The starting design was a 74-residue helical minibinder set against a BTB domain-containing protein from Caenorhabditis remanei.

Target sequence: MGAPNQYDKPTDTTDVILIVGSRKFYLSRQWFTDRVPVLVLMHQDPRMEIWIGCERAGPELFLGFLHCLDRLDVINEDNAIGILRWAERFECKIVLDQIEQFFLNSSQKNATEKLKIAMEYKFLELQRQILNNIKSAEEFWETLPVSLTEQQKIEIARMVHEHSERESGGS

Starting binder sequence: MEKELDRLIKEALKEKDSKKRNEIMKKIHDLVEENVDVDDPEAVERARKIFEKHGNRFLKKFFEAIIREKEEER

Predicted complex (target, then binder):
């Protein structure tokens, strides 16, 4: 990430300020409203400052999220999960899609870790890629994340059934 | 904690001054962080329901982010 931080000072178009810890991000509502619908319910003041998290929420990761909204190629192995959490929190499909593409095409995480991410964040293309690369039932159970909720176990059973149907029923 | 959390959320939703609202949001954050044991799923669910009854997507996501941060710190 070598891009200038264009959000650190107000501009002619600034009409909302987001705050993570002590760090302020100066934004345009026009630019932001269609991308971050969860903020609609909190902005009643035209010069709104919105505190969205403490320092542990990661202001540098929020900067990365904003860069992704501007379509800058900043996602890497170290920041992908942090940016993903901001994108999920704001229900931002634009950035969620970029994160899924990173895991599909670039990430060095192993299949087990990718599957856990794909299930938690409902990345369907990533789920299919992982399942299509599994060569045996034994490999599948070795790929399975060790820490799963009951809902995640139910979803895995559905994925296995659908994968098995495609392998046999595609004839 | 439930009554105080509910009261603060109502105040935040009604407050029109953004700096005052942010101070209330910080109090809400601290109340959850100090009082919700993330290793106790029933405590987390009780707190979640307080946030959810106001029907506000921002508050729901705000709560979930606090819980996520606490889980990562332990």
């Amino acid at each position: 990430m070598g891009a200038p931080n264009q959000y650190d000072k107000p501009t002619d178009t600034t009409d909302v300020i987001l705050i993570v810890g002590s760090r302020k991000f100066y934004l345009s509502r026009q630019w932001f409203t269609d991308r971050v619908p969860v903020l609609v319910l909190m902005h009643q003041d035209p010069r709104m400052e919105i505190w969205i998290g403490c320092e542990r929420a990661g202001p540098e990761l929020f900067l990365g999220f904003l860069h992704c909204l501007d379509r800058l190629d900043v996602i890497n192995e170290d920041n992908a999960i942090g940016i993903l959490r901001w994108a999920e929190r704001f229900e931002c499909k634009i950035v969620l899609d970029q994160i899924e593409q990173f895991f599909l095409n670039s990430s060095q995480k192993n299949a087990t870790e990718k599957l856990k991410i794909a299930m938690e964040y409902k990345f369907l293309e990533l789920q299919r890629q992982i399942l299509n690369n599994i060569k045996s039932a034994e490999e599948f159970w070795e790929t399975l994340p060790v820490s799963l909720t009951e809902q995640q176990k139910i979803e895995i059973a559905r994925m296995v059934h659908e994968h098995s149907e495609r392998e046999s029923g595609g004839s | 904690m439930e009554k105080e959390l509910d009261r603060l959320i109502k105040e935040a939703l009604k407050e029109k001054d953004s700096k005052k609202r942010n101070e209330i949001m910080k109090k809400i954050h601290d109340l959850v962080e100090e009082n919700v044991d993330v290793d106790d799923p029933e405590a987390v669910e009780r707190a979640r329901k307080i946030f959810e009854k106001h029907g506000n997507r921002f508050l729901k996501k705000f709560f979930e982010a606090i819980i996520r941060e606490k889980e990562e710190e332990r």

The binder's second helix lay along the target's strand from Glu49 to Trp51, with binder Asn22 hydrogen-bonding to its backbone. From the fourth helix, Phe58 rested on a hydrophobic patch including target Leu39 and Ile52, Phe62 met target Trp51, and Arg57, Lys61, Arg68 and Glu72 formed salt bridges. All structures and binding changes here were computed, and none was measured at the bench. Each variant was built on the baseline, the best design up to that point.

Following p.Arg57Ala/p.Phe62Ile, the complex showed severely impaired predicted binding. Arg57 had paired with target Glu91 and leaned on target Val38, and alanine reached neither. Ile62 kept target Trp51 and added Ile52, while binder Phe58 lost target Leu39. Either substitution could have been responsible.

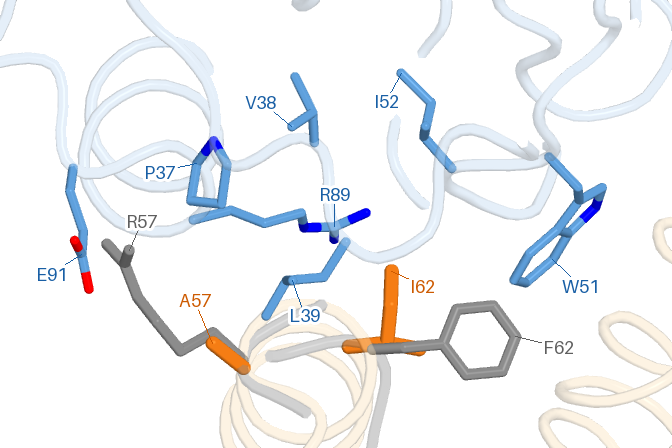
Binder p.Arg57Ala/p.Phe62Ile near target Val38, Trp51, Ile52 and Glu91, with old side chains gray, new ones orange and target residues blue. Only one of the repeated predictions is pictured each time, with dashes for its possible hydrogen bonds; the description keeps to bonds found in a majority of the models.

Seemingly, the p.Lys19Asn/p.Phe58Lys variant's modelled affinity was far lower than the baseline's. No reliable pose emerged. Lys19 had touched target Glu49, but the likelier cost was placing a charge where Phe58 had covered target Leu39, Met42, Ile50 and Ile52.

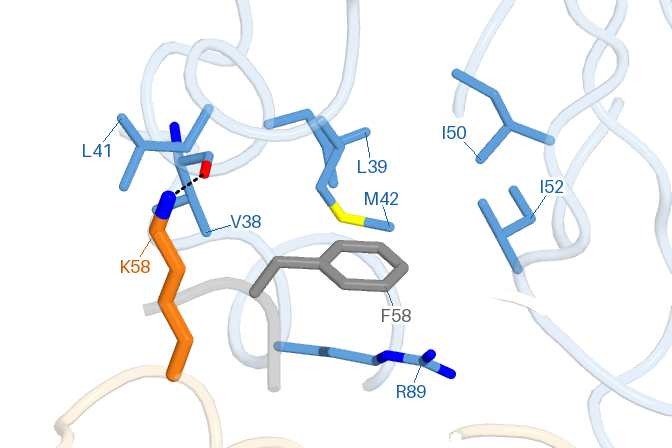
Binder p.Phe58Lys beside target Leu39, Met42, Ile50 and Ile52.

Carrying p.Met25Lys/p.Glu33Ala, the binder was predicted to attach less firmly. It adopted a different pose, in which Lys25 lay against target Trp51, which methionine had only grazed, and paired with target Glu55. Ala33 gave up the salt bridge to target Arg56. The rearrangement made the two effects hard to separate.

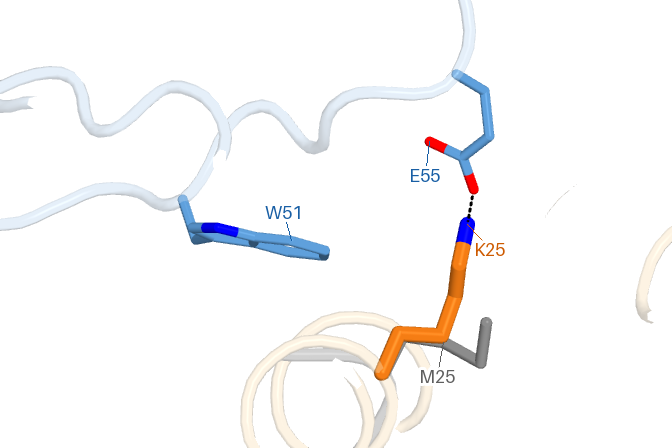
Binder p.Met25Lys with target Trp51 and Glu55, the old binder laid onto the new pose.

According to the prediction, the p.Ser18Asn/p.Asn56Val variant bound far worse than the baseline. Its placement was uncertain. Ser18 had hydrogen-bonded to the backbone of target Glu49, while binder Asn56, in a loop, had only brushed target Leu41 and Met42. A larger residue at position 18 may have fitted poorly, or valine may have strained the loop.

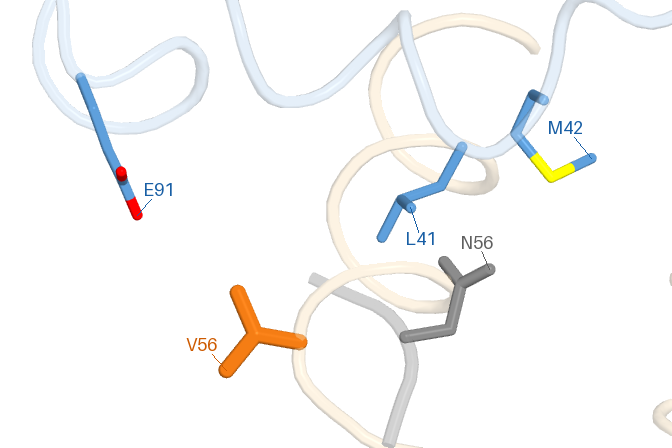
Binder p.Asn56Val near target Leu41 and Met42, the variant laid onto the earlier design's pose.

Following p.Arg57Pro/p.Phe58Asn, modelled binding was greatly weakened. No convincing complex formed. The substitutions removed both the charge facing target Glu91 and the ring on the hydrophobic patch, and proline may also have disturbed the fourth helix.

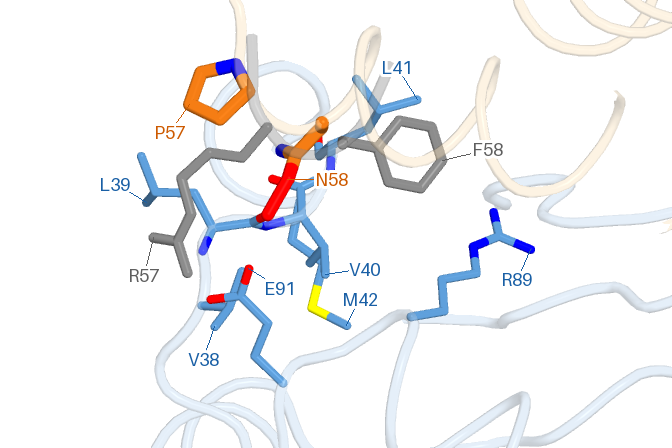
Binder p.Arg57Pro/p.Phe58Asn near target Val38, Leu39, Met42 and Glu91.

The p.Glu33Trp/p.Glu72Asp variant's predicted affinity was higher, and it became the baseline. Trp33 replaced a salt bridge to target Arg56 with packing against that residue, plausibly because a broad ring suits arginine's flat charged group. The shorter Asp72 kept its bridge to target Arg85. The pair gained even though binder Phe58 lost target Leu39.

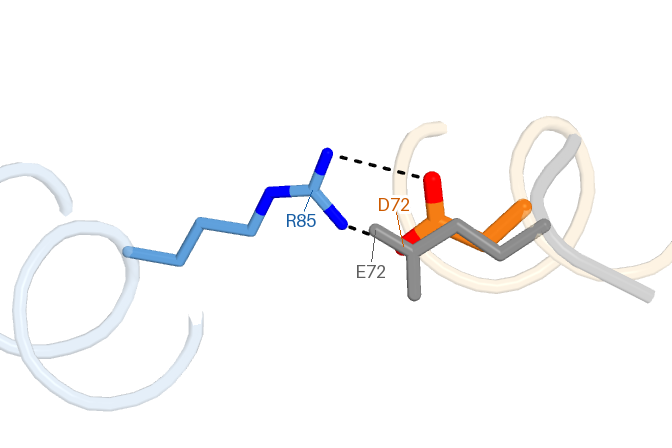
Binder p.Glu72Asp beside target Arg85.

Carrying p.Glu15Gln/p.Arg68Lys, the binder was expected to hold much less firmly. It found no dependable pose. Glu15, in a loop, had made no lasting contact. Arg68, despite lying against the like-charged target Arg85, had bridged to target Glu120 and hydrogen-bonded to Tyr121. Lysine keeps the charge but offers fewer hydrogen-bonding directions, which may have mattered.

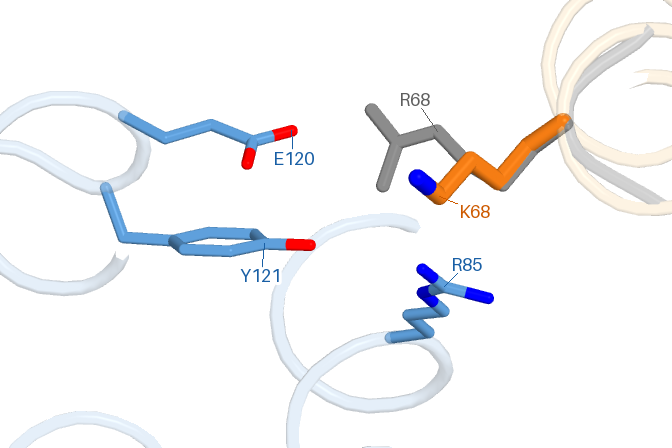
Binder p.Arg68Lys near target Arg85, Glu120 and Tyr121, the variant laid onto the earlier design's pose.

By prediction, the p.Lys16Gln/p.Phe62Ile variant bound much worse than the baseline. Loop position 16 only skimmed target Arg47, before and after. Ile62 again touched target Trp51 and Ile52, while binder Phe58 lost target Val40 and a salt bridge to target Glu88 passed from Lys61 to Arg68. This second setback with Ile62 suggested that an aromatic ring suited Trp51 better.

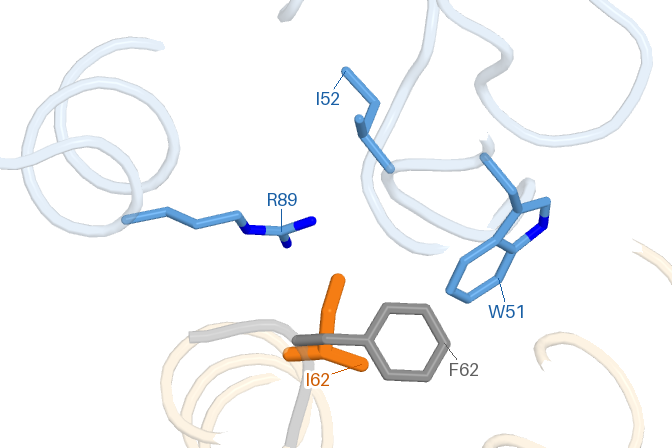
Binder p.Phe62Ile among target Trp51, Ile52 and Arg89.

Following p.Arg68Lys/p.Glu69Arg, computed binding fell sharply. The pose was unresolved. Arg68's network with target Glu120 and Tyr121 was again at stake, and replacing Glu69, which had touched target Ala57, put a positive charge near target Arg56, where repulsion was plausible.

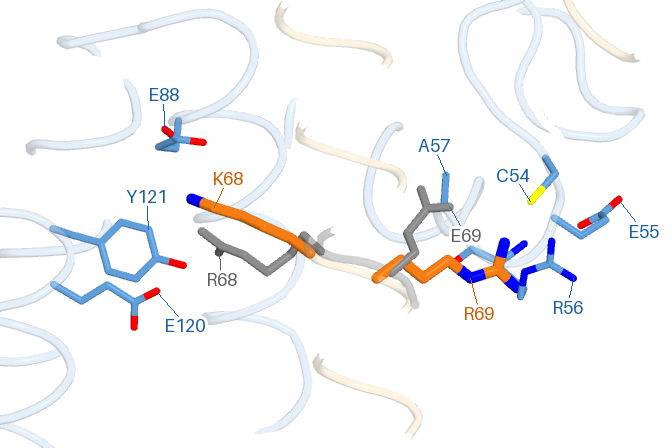
Binder p.Arg68Lys/p.Glu69Arg near target Arg56, Ala57, Glu120 and Tyr121, the variant laid onto the earlier design's pose.

The p.His29Asp/p.Ile66Val variant appeared to have higher affinity in the model, and both substitutions were carried forward. His29 had rested on target Trp51 and Cys54; aspartate kept Trp51 and formed a salt bridge to target Arg56, which Val66 now grazed. Binder Glu69 also paired with Arg56, and Met25 settled against Trp51. Surrounding the arginine with acids probably helped.

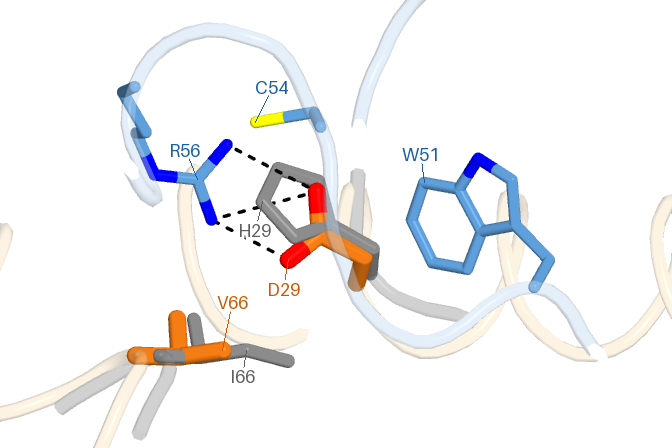
Binder p.His29Asp/p.Ile66Val with target Trp51, Cys54 and Arg56.

Carrying p.Asn22Arg/p.Met25Leu, the binder was predicted to attach far less firmly. It could not be placed with confidence. Both original residues had lain against target Trp51, and Asn22 had hydrogen-bonded to its backbone. A long arginine probably could not reproduce that close fit, though leucine may have contributed.

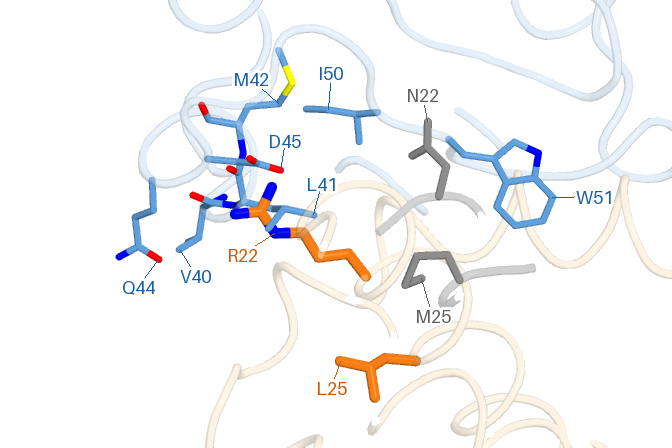
Binder p.Asn22Arg/p.Met25Leu near target Met42, Ile50 and Trp51, the variant laid onto the earlier design's pose.

According to the prediction, the p.Glu15Asp/p.Arg57Gln variant bound far worse than the baseline. Position 15 stayed clear of the target. Neutral Gln57 lost target Glu91 and Val38, and the pose shifted. As with alanine and proline there, the missing long, positive side chain was a likely cause.

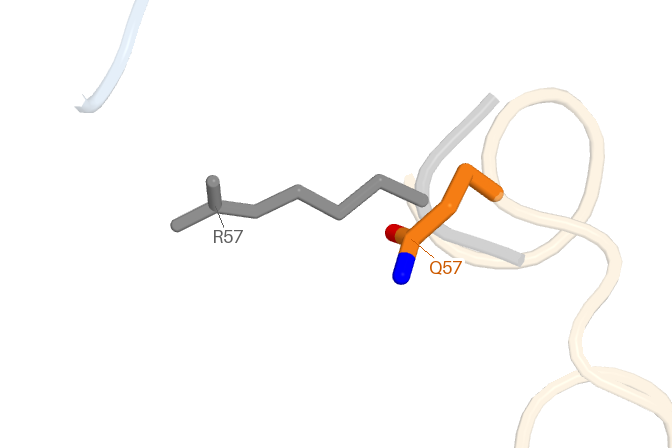
Binder p.Arg57Gln, the old binder laid onto the new pose, with no target residue close enough to draw.

Following p.Glu15Asp/p.Phe58Ile, predicted binding was heavily impaired. No trustworthy pose remained. Glu15 had been away from the interface, whereas Phe58 had been lying on target Leu41 and Ile52. Hydrophobic character alone seemed insufficient at position 58.

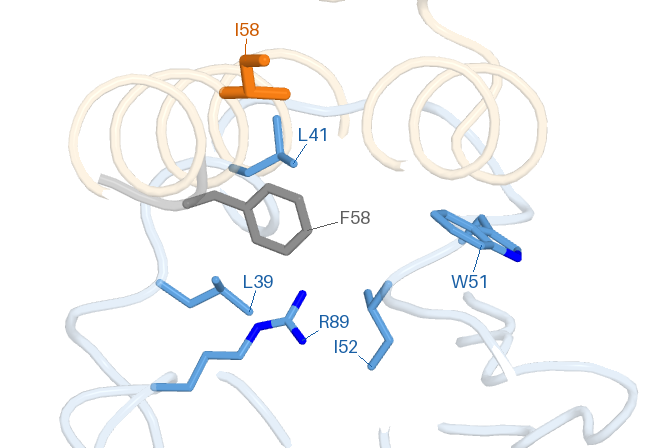
Binder p.Phe58Ile near target Leu39, Leu41 and Ile52, the variant laid onto the earlier design's pose.

The p.Val32Ile/p.Lys61Gly variant's computed affinity was higher, making it the next baseline. Position 32 made no steady contact with either side chain. Gly61 surrendered lysine's salt bridges to target Glu88 and Glu91 and only brushed Arg89. Elsewhere, binder Arg21 gained a hydrogen bond to target His43, Asn22 reached target Ile50, and Phe58 reached target Val38. Removing a long side chain may have let the binder reseat, though the local contacts did not explain the gain.

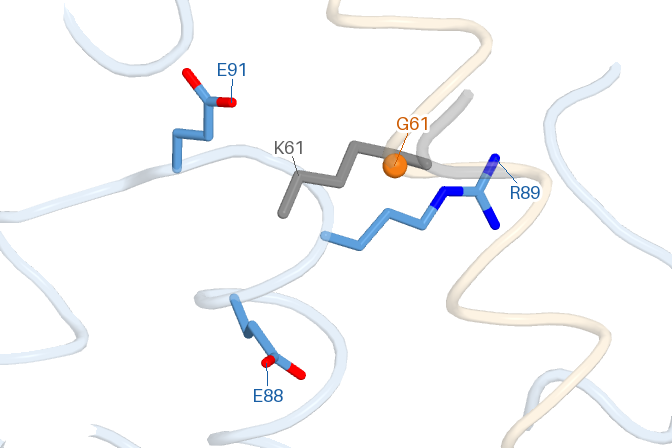
Binder p.Lys61Gly opposite target Glu88, Arg89 and Glu91.

Carrying p.Asn22Val/p.Phe58Val, the binder was expected to attach far more weakly. Its position was left in doubt. Valine's side chain could not supply Asn22's hydrogen bonds to the backbone of target Glu49 and Trp51, and probably could not match Phe58's reach across target Val38, Leu39 and Phe90.

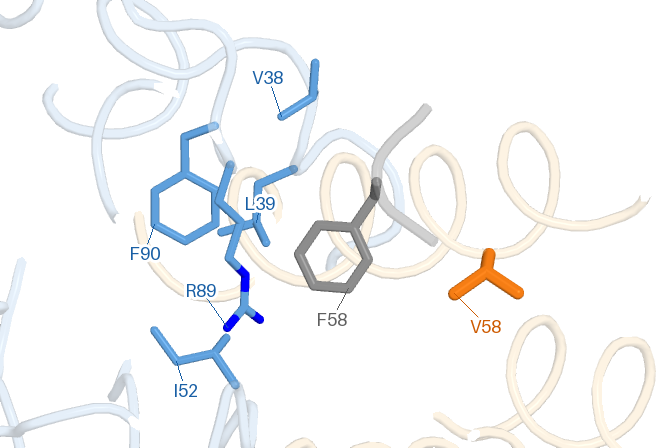
Binder p.Phe58Val near target Val38, Leu39 and Phe90, the variant laid onto the earlier design's pose.

In the prediction, the p.Lys26Leu/p.Glu69Asp variant bound much worse than the baseline. Leu26 lay on target Trp51 as lysine had. Asp69 only grazed target Arg56 and Ala57, losing glutamate's salt bridge to Arg56, and binder Phe58 slipped off target Val38. The acid at position 69 may have needed its full length.

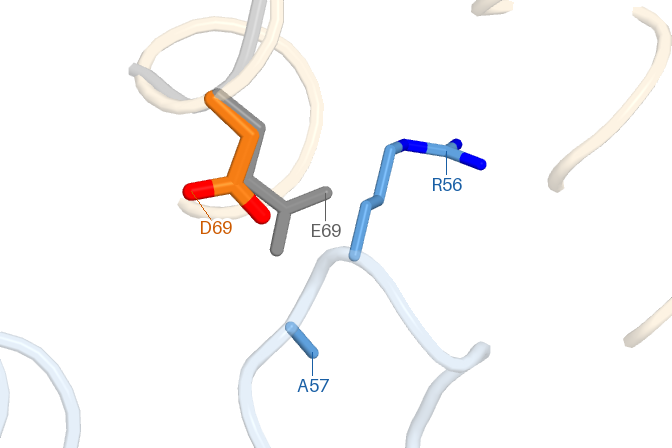
Binder p.Glu69Asp beside target Arg56 and Ala57.

Following p.Arg21Lys/p.Phe62Tyr, predicted binding was essentially unchanged, and the baseline was retained. Lys21 traded arginine's hydrogen bond to target His43 for one to the backbone of target Met42. Tyr62 kept target Trp51 and added Arg89, consistent with that position favoring an aromatic ring.

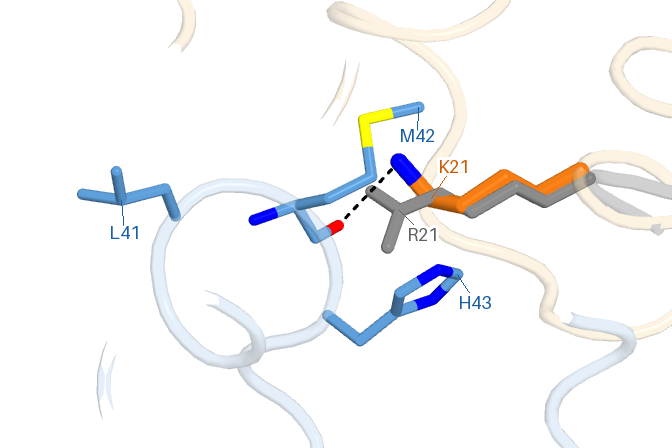
Binder p.Arg21Lys near target Leu41, Met42 and His43.

The p.Phe58Ala/p.Asp72His variant's modelled affinity was lower than the baseline's. Ala58 left target Leu39 and Phe90 and scarcely reached Val38, while binder Arg21 lost target His43. His72 exchanged the salt bridge to target Arg85 for a hydrogen bond and packing. The loss was milder than in other variants lacking Phe58, so side-chain size alone did not explain that position.

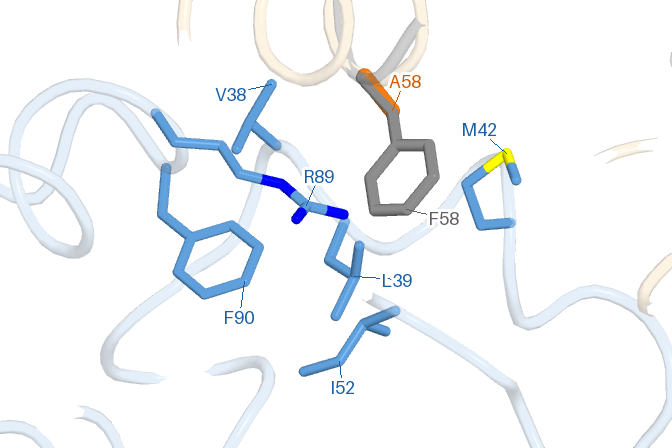
Binder p.Phe58Ala near target Val38, Leu39 and Phe90.

The best design overall carried p.His29Asp/p.Val32Ile/p.Glu33Trp/p.Lys61Gly/p.Ile66Val/p.Glu72Asp. It was predicted to bind far better than the start, with a confidently modelled interface.

Final binder sequence: MEKELDRLIKEALKEKDSKKRNEIMKKIDDLIWENVDVDDPEAVERARKIFEKHGNRFLKGFFEAVIREKEDER

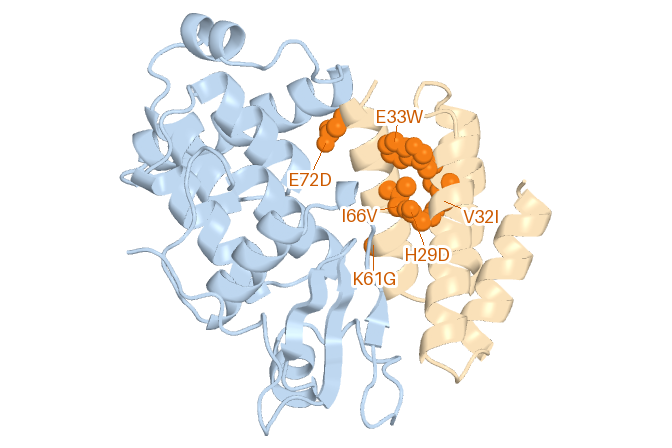
The whole final complex, target pale blue and binder pale orange, with side chains that differ from the start as orange spheres.

Because substitutions came in pairs, each positional preference remained an inference. The predictions favored a binder that gripped the target's strand backbone through a compact hydrogen-bonding residue, Asn22, supported by Ser18. They favored enclosing target Trp51 with Met25, Lys26 and an aromatic residue at position 62, and covering the hydrophobic patch at target Val38, Leu39 and Phe90 with Phe58.

Around that core, they favored Arg57 against target Glu91, Arg68 against target Glu88, Glu120 and Tyr121, and an acid at position 72 facing target Arg85. Target Arg56 was best met by Asp29, Glu69 and the ring of Trp33. Not every salt bridge was needed, since those of Glu33 and Lys61 were given up in improved variants. The changes to avoid, by these predictions, were replacing Asn22, Arg57 or Phe58, putting isoleucine at 62 or lysine at 68, and shortening Glu69 or reversing its charge.